# Fitting a minibinder to a stress-response A/B barrel protein

The surface this binder covers is mostly helical, with acidic side chains lying beside a hydrophobic patch. It belongs to the stress-response A/B barrel domain-containing protein of Bacteroides reticulotermitis. The binder has 63 residues and meets it with two helices and a C-terminal loop. All structures and binding outcomes here are computed, not measured.

Target sequence: MYRHIFNGVVKEGISEETIEARLDALQVLKTLPQAKSVTIGRNLQWYTPQEVLIVIADFKNKSDWEAFVTSAEHTALDEVASEVFDLEKSCGYQIEY

Starting binder: MSEAERMFRRKLRFVRRALVLAERAIRSGDPSGRERLREARFAHRRLLRARARGLPAAAYGFI

Backbone model:
């Protein structure tokens, strides 16, 4: 199994309304058939006091991950990511488990 | 044309437009212009780095 983890650090000055709208827009990724599961959430800040939106997607193989990240839905979200996310502070990782 | 080349060109067009718009914003005195330029330049550098490393189409994504 493979897990893709995106930590999207929200820019300074982004309104609560815009954060919630982006969290809602990210839900389209749950409709993509290539992922076995998709979990999307807002950092509760119980430990690190940082505004972060998190996407966790699981895949059976690398080719499913490649199809997911090159999909029209993912590409559209990616092209507007910098409107809300600080690209320099945000990160994405892939692990095997 | 490869899938990686298509994705690179798509992302490059977006970044180039963002650079042009940021430069225009600076000339017009828009207070957001310098931040927009910095972000567009960062996105451009990241894109060129991925291409230089020969990464596949999936590596040109941000999310």
């Amino acid at each position: 199994m493979y897990r893709h983890i995106f930590n999207g650090v929200v820019k300074e000055g982004i309104s609560e309304e815009t954060i919630e709208a982006r969290l809602d827009a990210l839900q389209v990724l749950k409709t993509l058939p290539q992922a076995k599961s998709v979990t999307i959430g807002r950092n509760l800040q119980w430990y690190t006091p940082q505004e972060v939106l998190i996407v966790i997607a699981d895949f059976k193989n690398k080719s499913d991950w490649e199809a997911f990240v090159t999909s029209a839905e993912h590409t559209a979200l990616d092209e507007v990511a910098s409107e809300v996310f600080d690209l320099e502070k945000s990160c994405g990782y892939q692990i095997e488990y | 044309m490869s899938e990686a080349e298509r994705m690179f060109r798509r992302k490059l067009r977006f970044v180039r437009r963002a650079l042009v718009l940021a430069e225009r914003a600076i000339r017009s005195g828009d207070p957001s212009g310098r931040e927009r330029l910095r972000e567009a330049r960062f996105a451009h550098r990241r894109l060129l780095r991925a291409r230089a490393r020969g990464l596949p189409a999936a590596a040109y994504g941000f999310i």

On the binder's first helix, Met7 rests on target Thr70, while Arg10 and Lys11 form salt bridges with target Glu79 and Asp78, respectively. On the second, Glu39 pairs with the target's own Lys11, and Phe42 lies against target Leu87 and Glu88. The loop ends in Phe62 and Ile63, which reach the hydrophobic patch around target Phe6 and Ala81.

## The loop's tip and the supporting helices

Problem 1. Does mutating binder Lys11 to Gln, Phe62 to Leu and Ile63 to Trp compromise binding?

Solution. Yes, predicted binding is weaker. The mutations remove the charge that pairs with target Asp78 and reshape both side chains on the hydrophobic patch. The variant has no reliable modelled placement, and no single mutation can be blamed.

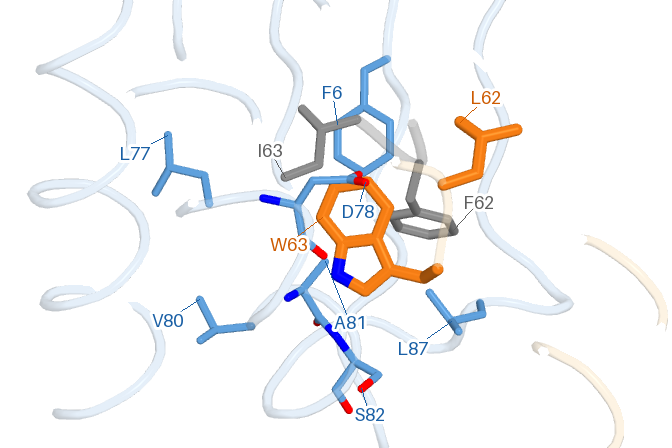
Ile63 to Trp and Phe62 to Leu, laid onto the earlier pose, with old side chains gray, new ones orange, and target residues including Phe6, Asp78 and Leu87 blue. These views use one predicted model apiece and draw its polar contacts as dashes; the text follows the consensus of the predictions, so the two can differ.

Problem 2. With Phe42 to Tyr, does the binder become less sticky toward the target?

Solution. No, it is predicted to be about equally sticky. Either ring lies against target Leu87 and Glu88. Elsewhere, binder Phe62 shifts from target Phe6, Ala81 and Ser90 toward Asp78, and binder Glu35 and Glu39 approach the similarly charged target Asp86. The starting design stays.

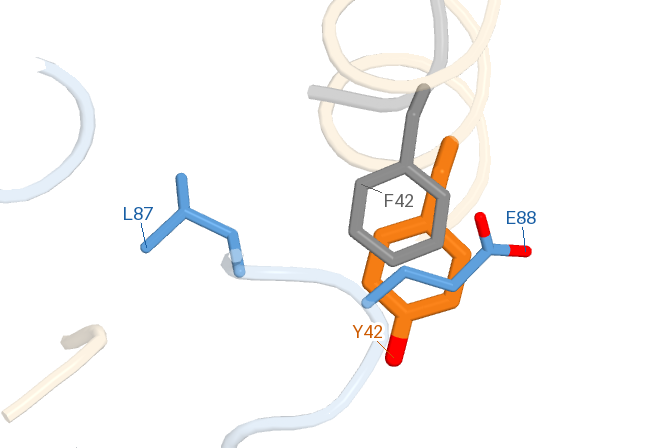
Phe42 to Tyr beside target Leu87 and Glu88.

Problem 3. Would Met7 to Glu, Ala57 to Gln and Phe62 to Met leave the binder holding the target any differently?

Solution. Yes, more weakly in the prediction. Beforehand, binder Met7 leans on target Thr70, which the loop's Ala57 only grazes, and binder Phe62 covers the hydrophobic patch. Lost nonpolar packing may be responsible, but the new contacts are too uncertain to tell.

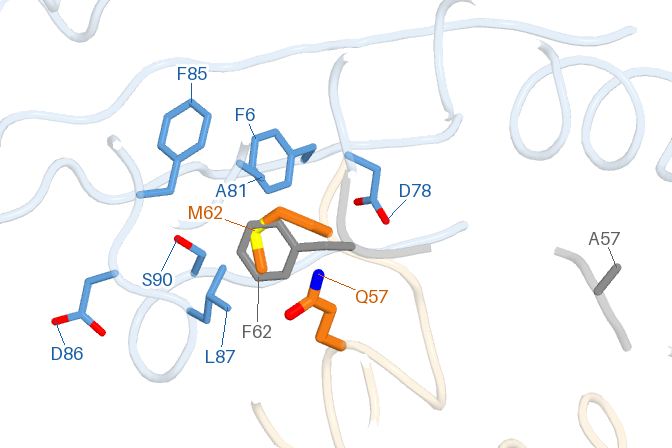
Phe62 to Met and Ala57 to Gln, shown with target residues including Phe6, Phe85 and Leu87.

Problem 4. Is binding compromised by mutating binder Ile63 to Ala alone?

Solution. Yes, computed binding weakens. Isoleucine touches target Phe6, Leu77 and Ala81, and its backbone hydrogen-bonds to target His74 and Asp78. Alanine yields no dependable bound structure, which suggests that a methyl group is too small to anchor the tip. The starting design remains the best design so far.

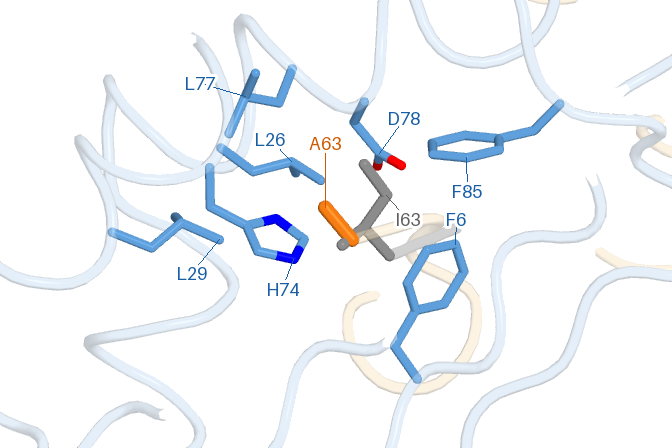
Ile63 to Ala, with target Phe6, His74, Leu77 and Asp78 among the residues drawn.

## Along the loop and across the helical face

Problem 5. Does the binder lose stickiness with Gly61 to Gln?

Solution. No, it is predicted to become far stickier. Glycine at this loop position hardly reaches target Asp78. Glutamine fits against target Val69, His74 and Asp78, and hydrogen-bonds to His74, Thr75 and the backbone of Val69. Binder Lys11 also gains a salt bridge to target Glu79, although binder Phe62 leaves target Phe6 and Ala81.

An amide can both donate and accept hydrogen bonds, which probably suits this polar site, and replacing flexible glycine may steady the loop. This variant becomes the best design so far.

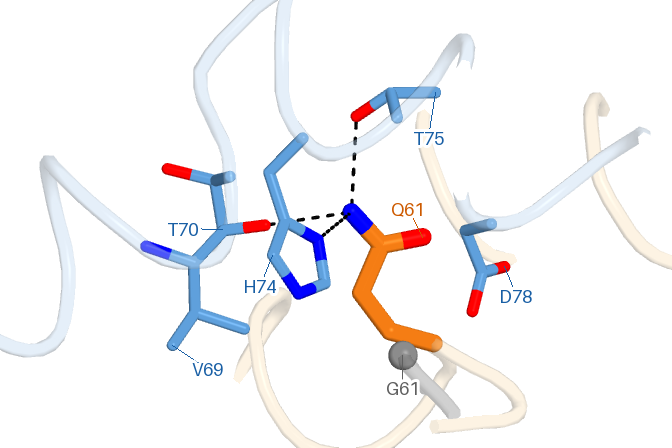
Gly61 to Gln among target Val69, Thr70, His74, Thr75 and Asp78.

Problem 6. Would a binder carrying Lys11 to His, Phe42 to Trp and Ile63 to Ala bind any differently from the best design so far?

Solution. Yes, far more weakly, as modelled. Histidine is mostly neutral and unlikely to replace lysine's salt bridges to target Asp78 and Glu79. Tryptophan adds bulk beside target Leu87, and the alanine is already unfavorable alone in round 4. With no trustworthy structure, their shares remain unknown.

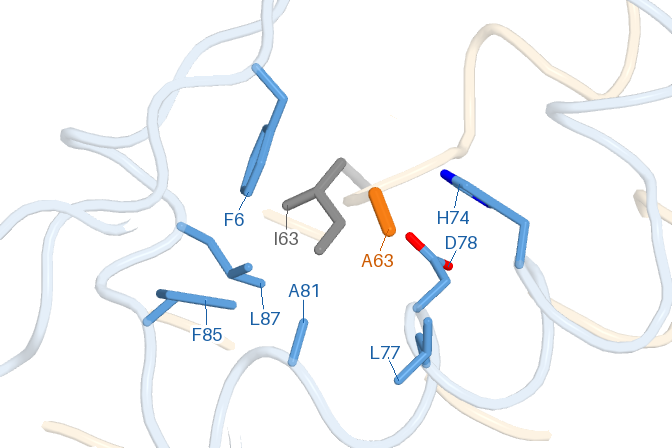
Ile63 to Ala, laid onto the earlier pose near target Phe6, Asp78 and Ala81.

Problem 7. Tell me if mutating binder Phe14 to Ala, Arg46 to Asn and Gln61 to Ser compromises binding.

Solution. It does, and the predicted loss is large. Binder Phe14 lies against target Glu79 from the first helix, while Arg46 on the second only brushes target Leu87. Alanine removes the ring, and serine is probably too short to reproduce glutamine's hydrogen bonds. Either could matter, but the variant cannot be placed with confidence.

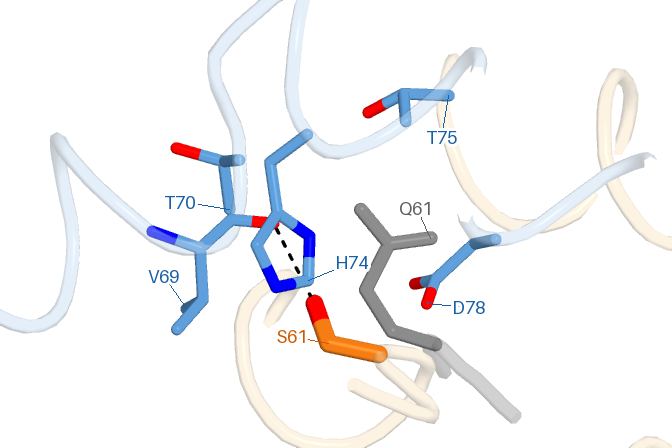
Gln61 to Ser, with target Val69, His74, Thr75 and Asp78.

Problem 8. With Ala58 to Thr in its loop, is the binder less sticky?

Solution. No, computed stickiness is about equal. Threonine keeps alanine's contacts with target Trp65 and Val69 and adds one with Glu66. There seems to be room for a slightly larger side chain but little reward, so alanine stays.

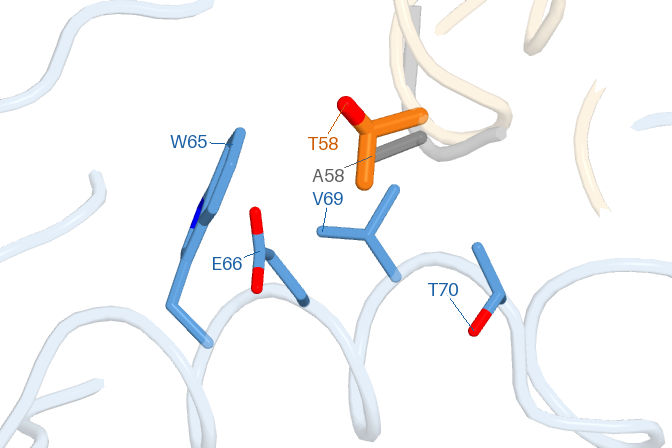
Ala58 to Thr beside target Trp65, Glu66, Val69 and Thr70.

Problem 9. Now that the binder has Gln61, would Phe42 to Tyr change how it binds?

Solution. No, predicted binding is essentially unchanged. As in round 2, both rings rest on target Leu87 and Glu88, and the hydroxyl finds no hydrogen-bond partner on the target. The mutation is not kept in this round.

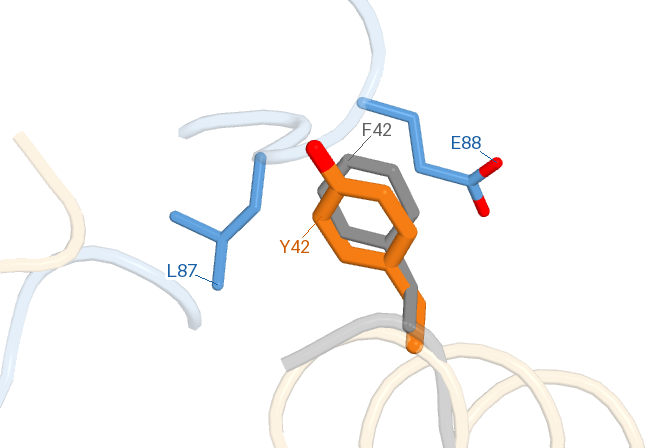
Phe42 to Tyr against target Leu87 and Glu88.

## Around the hydrophobic patch

Problem 10. Does mutating binder Ile63 to Phe impair binding?

Solution. Yes, modelled binding is weaker. The ring keeps isoleucine's contacts with target Phe6, Asp78 and Ala81 and also reaches Leu26, His74 and Leu77. Binder Phe62 moves onto target Phe6, Ala81 and Phe85, while binder Lys11 loses its salt bridge to target Glu79. That loss may offset the added packing, though the contacts do not clearly explain the result.

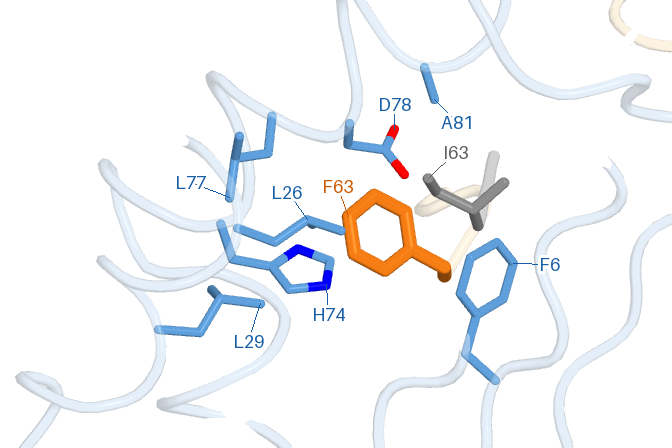
Ile63 to Phe among target residues including Phe6, Leu26, His74 and Leu77.

Problem 11. With Phe42 to Arg, Ala57 to Asp and Phe62 to Leu, does the binder become less sticky?

Solution. Yes, far less sticky by prediction. Both phenylalanines touch target Leu87 beforehand, and the aspartate brings a negative charge toward an acidic surface. Any of the mutations could hurt, and no credible bound arrangement emerges to distinguish them. The round 5 design stays.

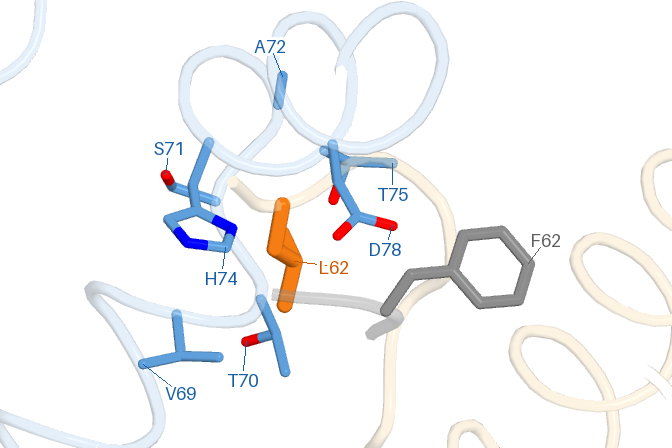
Phe62 to Leu, laid onto the earlier pose, with target residues including Val69, His74 and Asp78.

Problem 12. Would Ala18 to Leu, Phe42 to Tyr and Ile63 to Tyr make the binder grip any differently?

Solution. Yes, it is expected to grip more strongly. Binder Tyr63 retains contact with target Phe6, Asp78 and Ala81, extends to Ser82, Phe85, Leu87 and Ser90, and hydrogen-bonds to the backbone of Phe85. Binder Glu39 gains a hydrogen bond to the backbone of target Leu87, while binder Phe62 gives up packing against the target.

Position 18, on the binder's first helix, makes no lasting target contact before or after, and Tyr42 sits as phenylalanine does. Tyr63 is therefore a plausible contributor, with a hydroxyl that the ring in round 10 lacks, but no variant isolates it. All three mutations are carried forward.

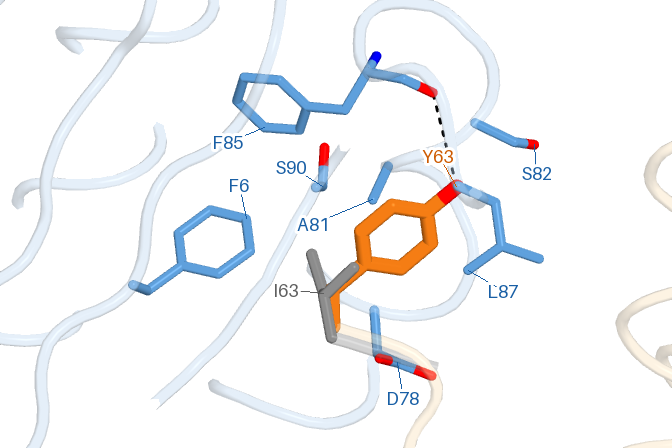
Ile63 to Tyr among target residues including Phe6, Ser82, Phe85 and Leu87.

## The edge at target Thr70

Problem 13. Tell me if mutating binder Ala57 to Val compromises binding.

Solution. Yes, predicted binding falls. Valine presses against target Thr70, which alanine only skims. Meanwhile, the hydrogen bonds from binder Glu3 to target Thr70 and from binder Gln61 to target His74 disappear. The branched side chain may nudge the loop out of position.

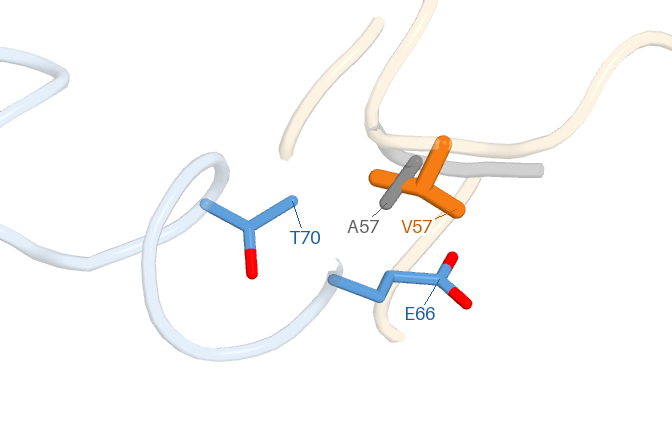
Ala57 to Val beside target Glu66 and Thr70.

Problem 14. With Ala57 to Asp alone, is the binder any less sticky?

Solution. Yes, it is computed to be far less sticky. Alanine's light touch on target Thr70 gives way to a complex too uncertain to interpret. Together with round 13, this suggests that space is tight, and a charge may add a further cost through desolvation or repulsion. Alanine stays.

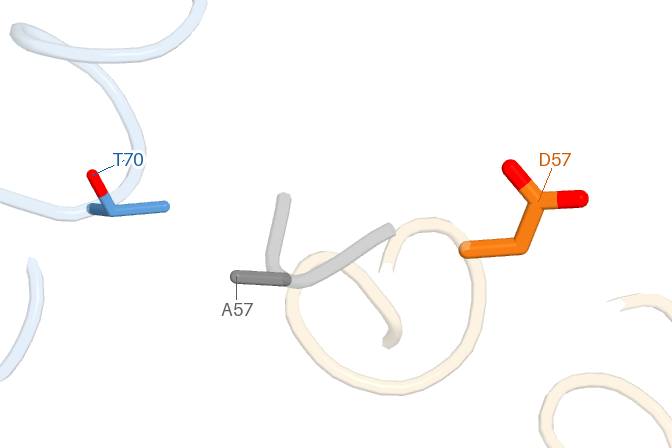
Ala57 to Asp, laid onto the earlier pose next to target Thr70.

## Around target Leu87

Problem 15. Would Ala43 to Met, on the binder's second helix, alter binding relative to the best design so far?

Solution. Yes, predicted binding is stronger. Alanine scarcely reaches target Leu87, whereas the longer, flexible methionine settles against it. This hydrophobic contact apparently outweighs the loss of binder Glu39's hydrogen bond to that residue's backbone and of binder Tyr63's packing with target Asp78 and Ser90. Met43 is carried forward.

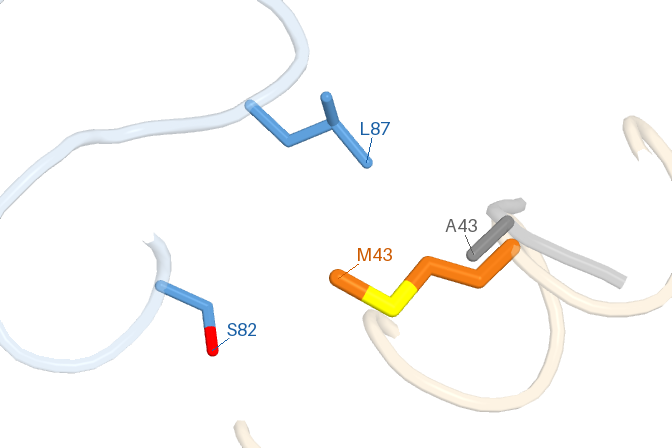
Ala43 to Met near target Ser82 and Leu87.

Problem 16. Does mutating binder Phe62 to His compromise binding?

Solution. Yes, modelled binding is far weaker. The backbone hydrogen bond to target Asp78 survives, but the side chain trades its packing there for target Leu87. Binder Gln61 loses its hydrogen bond to target His74. Binder Tyr63 lets go of target Ser82 and the Phe85 backbone, turning toward Leu26, His74 and Leu77. The smaller, more polar ring seems to rearrange its neighbors, so phenylalanine may help organize the loop. It is retained.

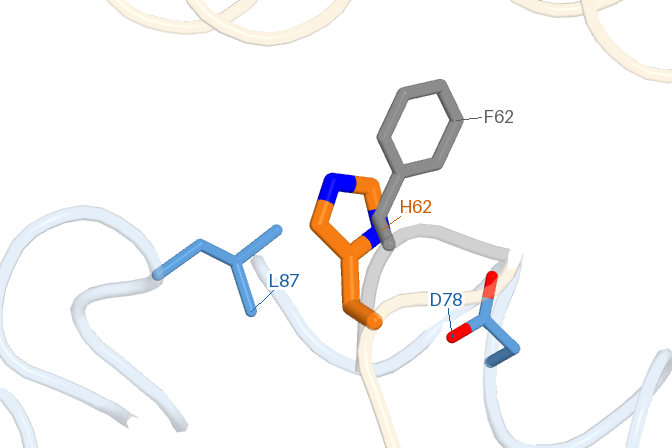
Phe62 to His, with target Asp78 and Leu87.

## The whole interface

The best design overall comes from round 15 and is predicted to bind far better than the start. It carries Ala18 to Leu, Phe42 to Tyr, Ala43 to Met, Gly61 to Gln and Ile63 to Tyr.

Final binder: MSEAERMFRRKLRFVRRLLVLAERAIRSGDPSGRERLREARYMHRRLLRARARGLPAAAYQFY

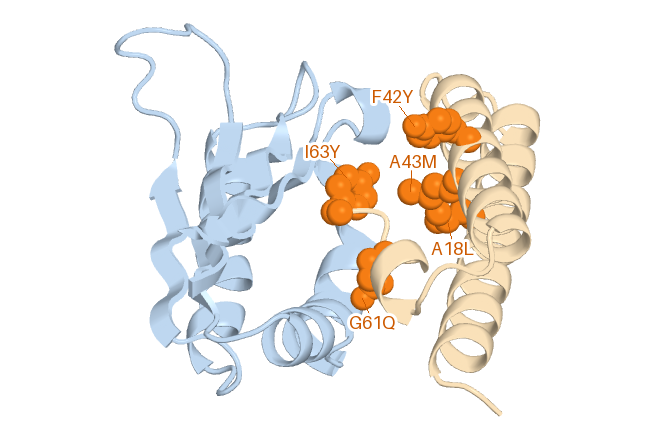
The final complex, with the target pale blue, the binder pale orange and the side chains that differ from the start as orange spheres.

In the binder's loop, the predictions favor glutamine at 61 to hydrogen-bond with target Val69, His74 and Thr75, and phenylalanine at 62. Position 63 appears to need a substantial side chain on the hydrophobic patch. Tyrosine fills that role in the best combination, whereas phenylalanine fares worse than isoleucine despite touching more of the target.

On the binder's second helix, they favor methionine at 43 against target Leu87 and accept either phenylalanine or tyrosine at 42. The best design also keeps binder Arg10, Lys11 and Phe14 facing the acidic stretch at target Asp78 and Glu79, though none is tested alone.

Binder position 58 tolerates alanine or threonine, while 57 is best left as alanine. The predictions argue against added bulk or negative charge at 57, histidine at 62, and trimming 63 to alanine.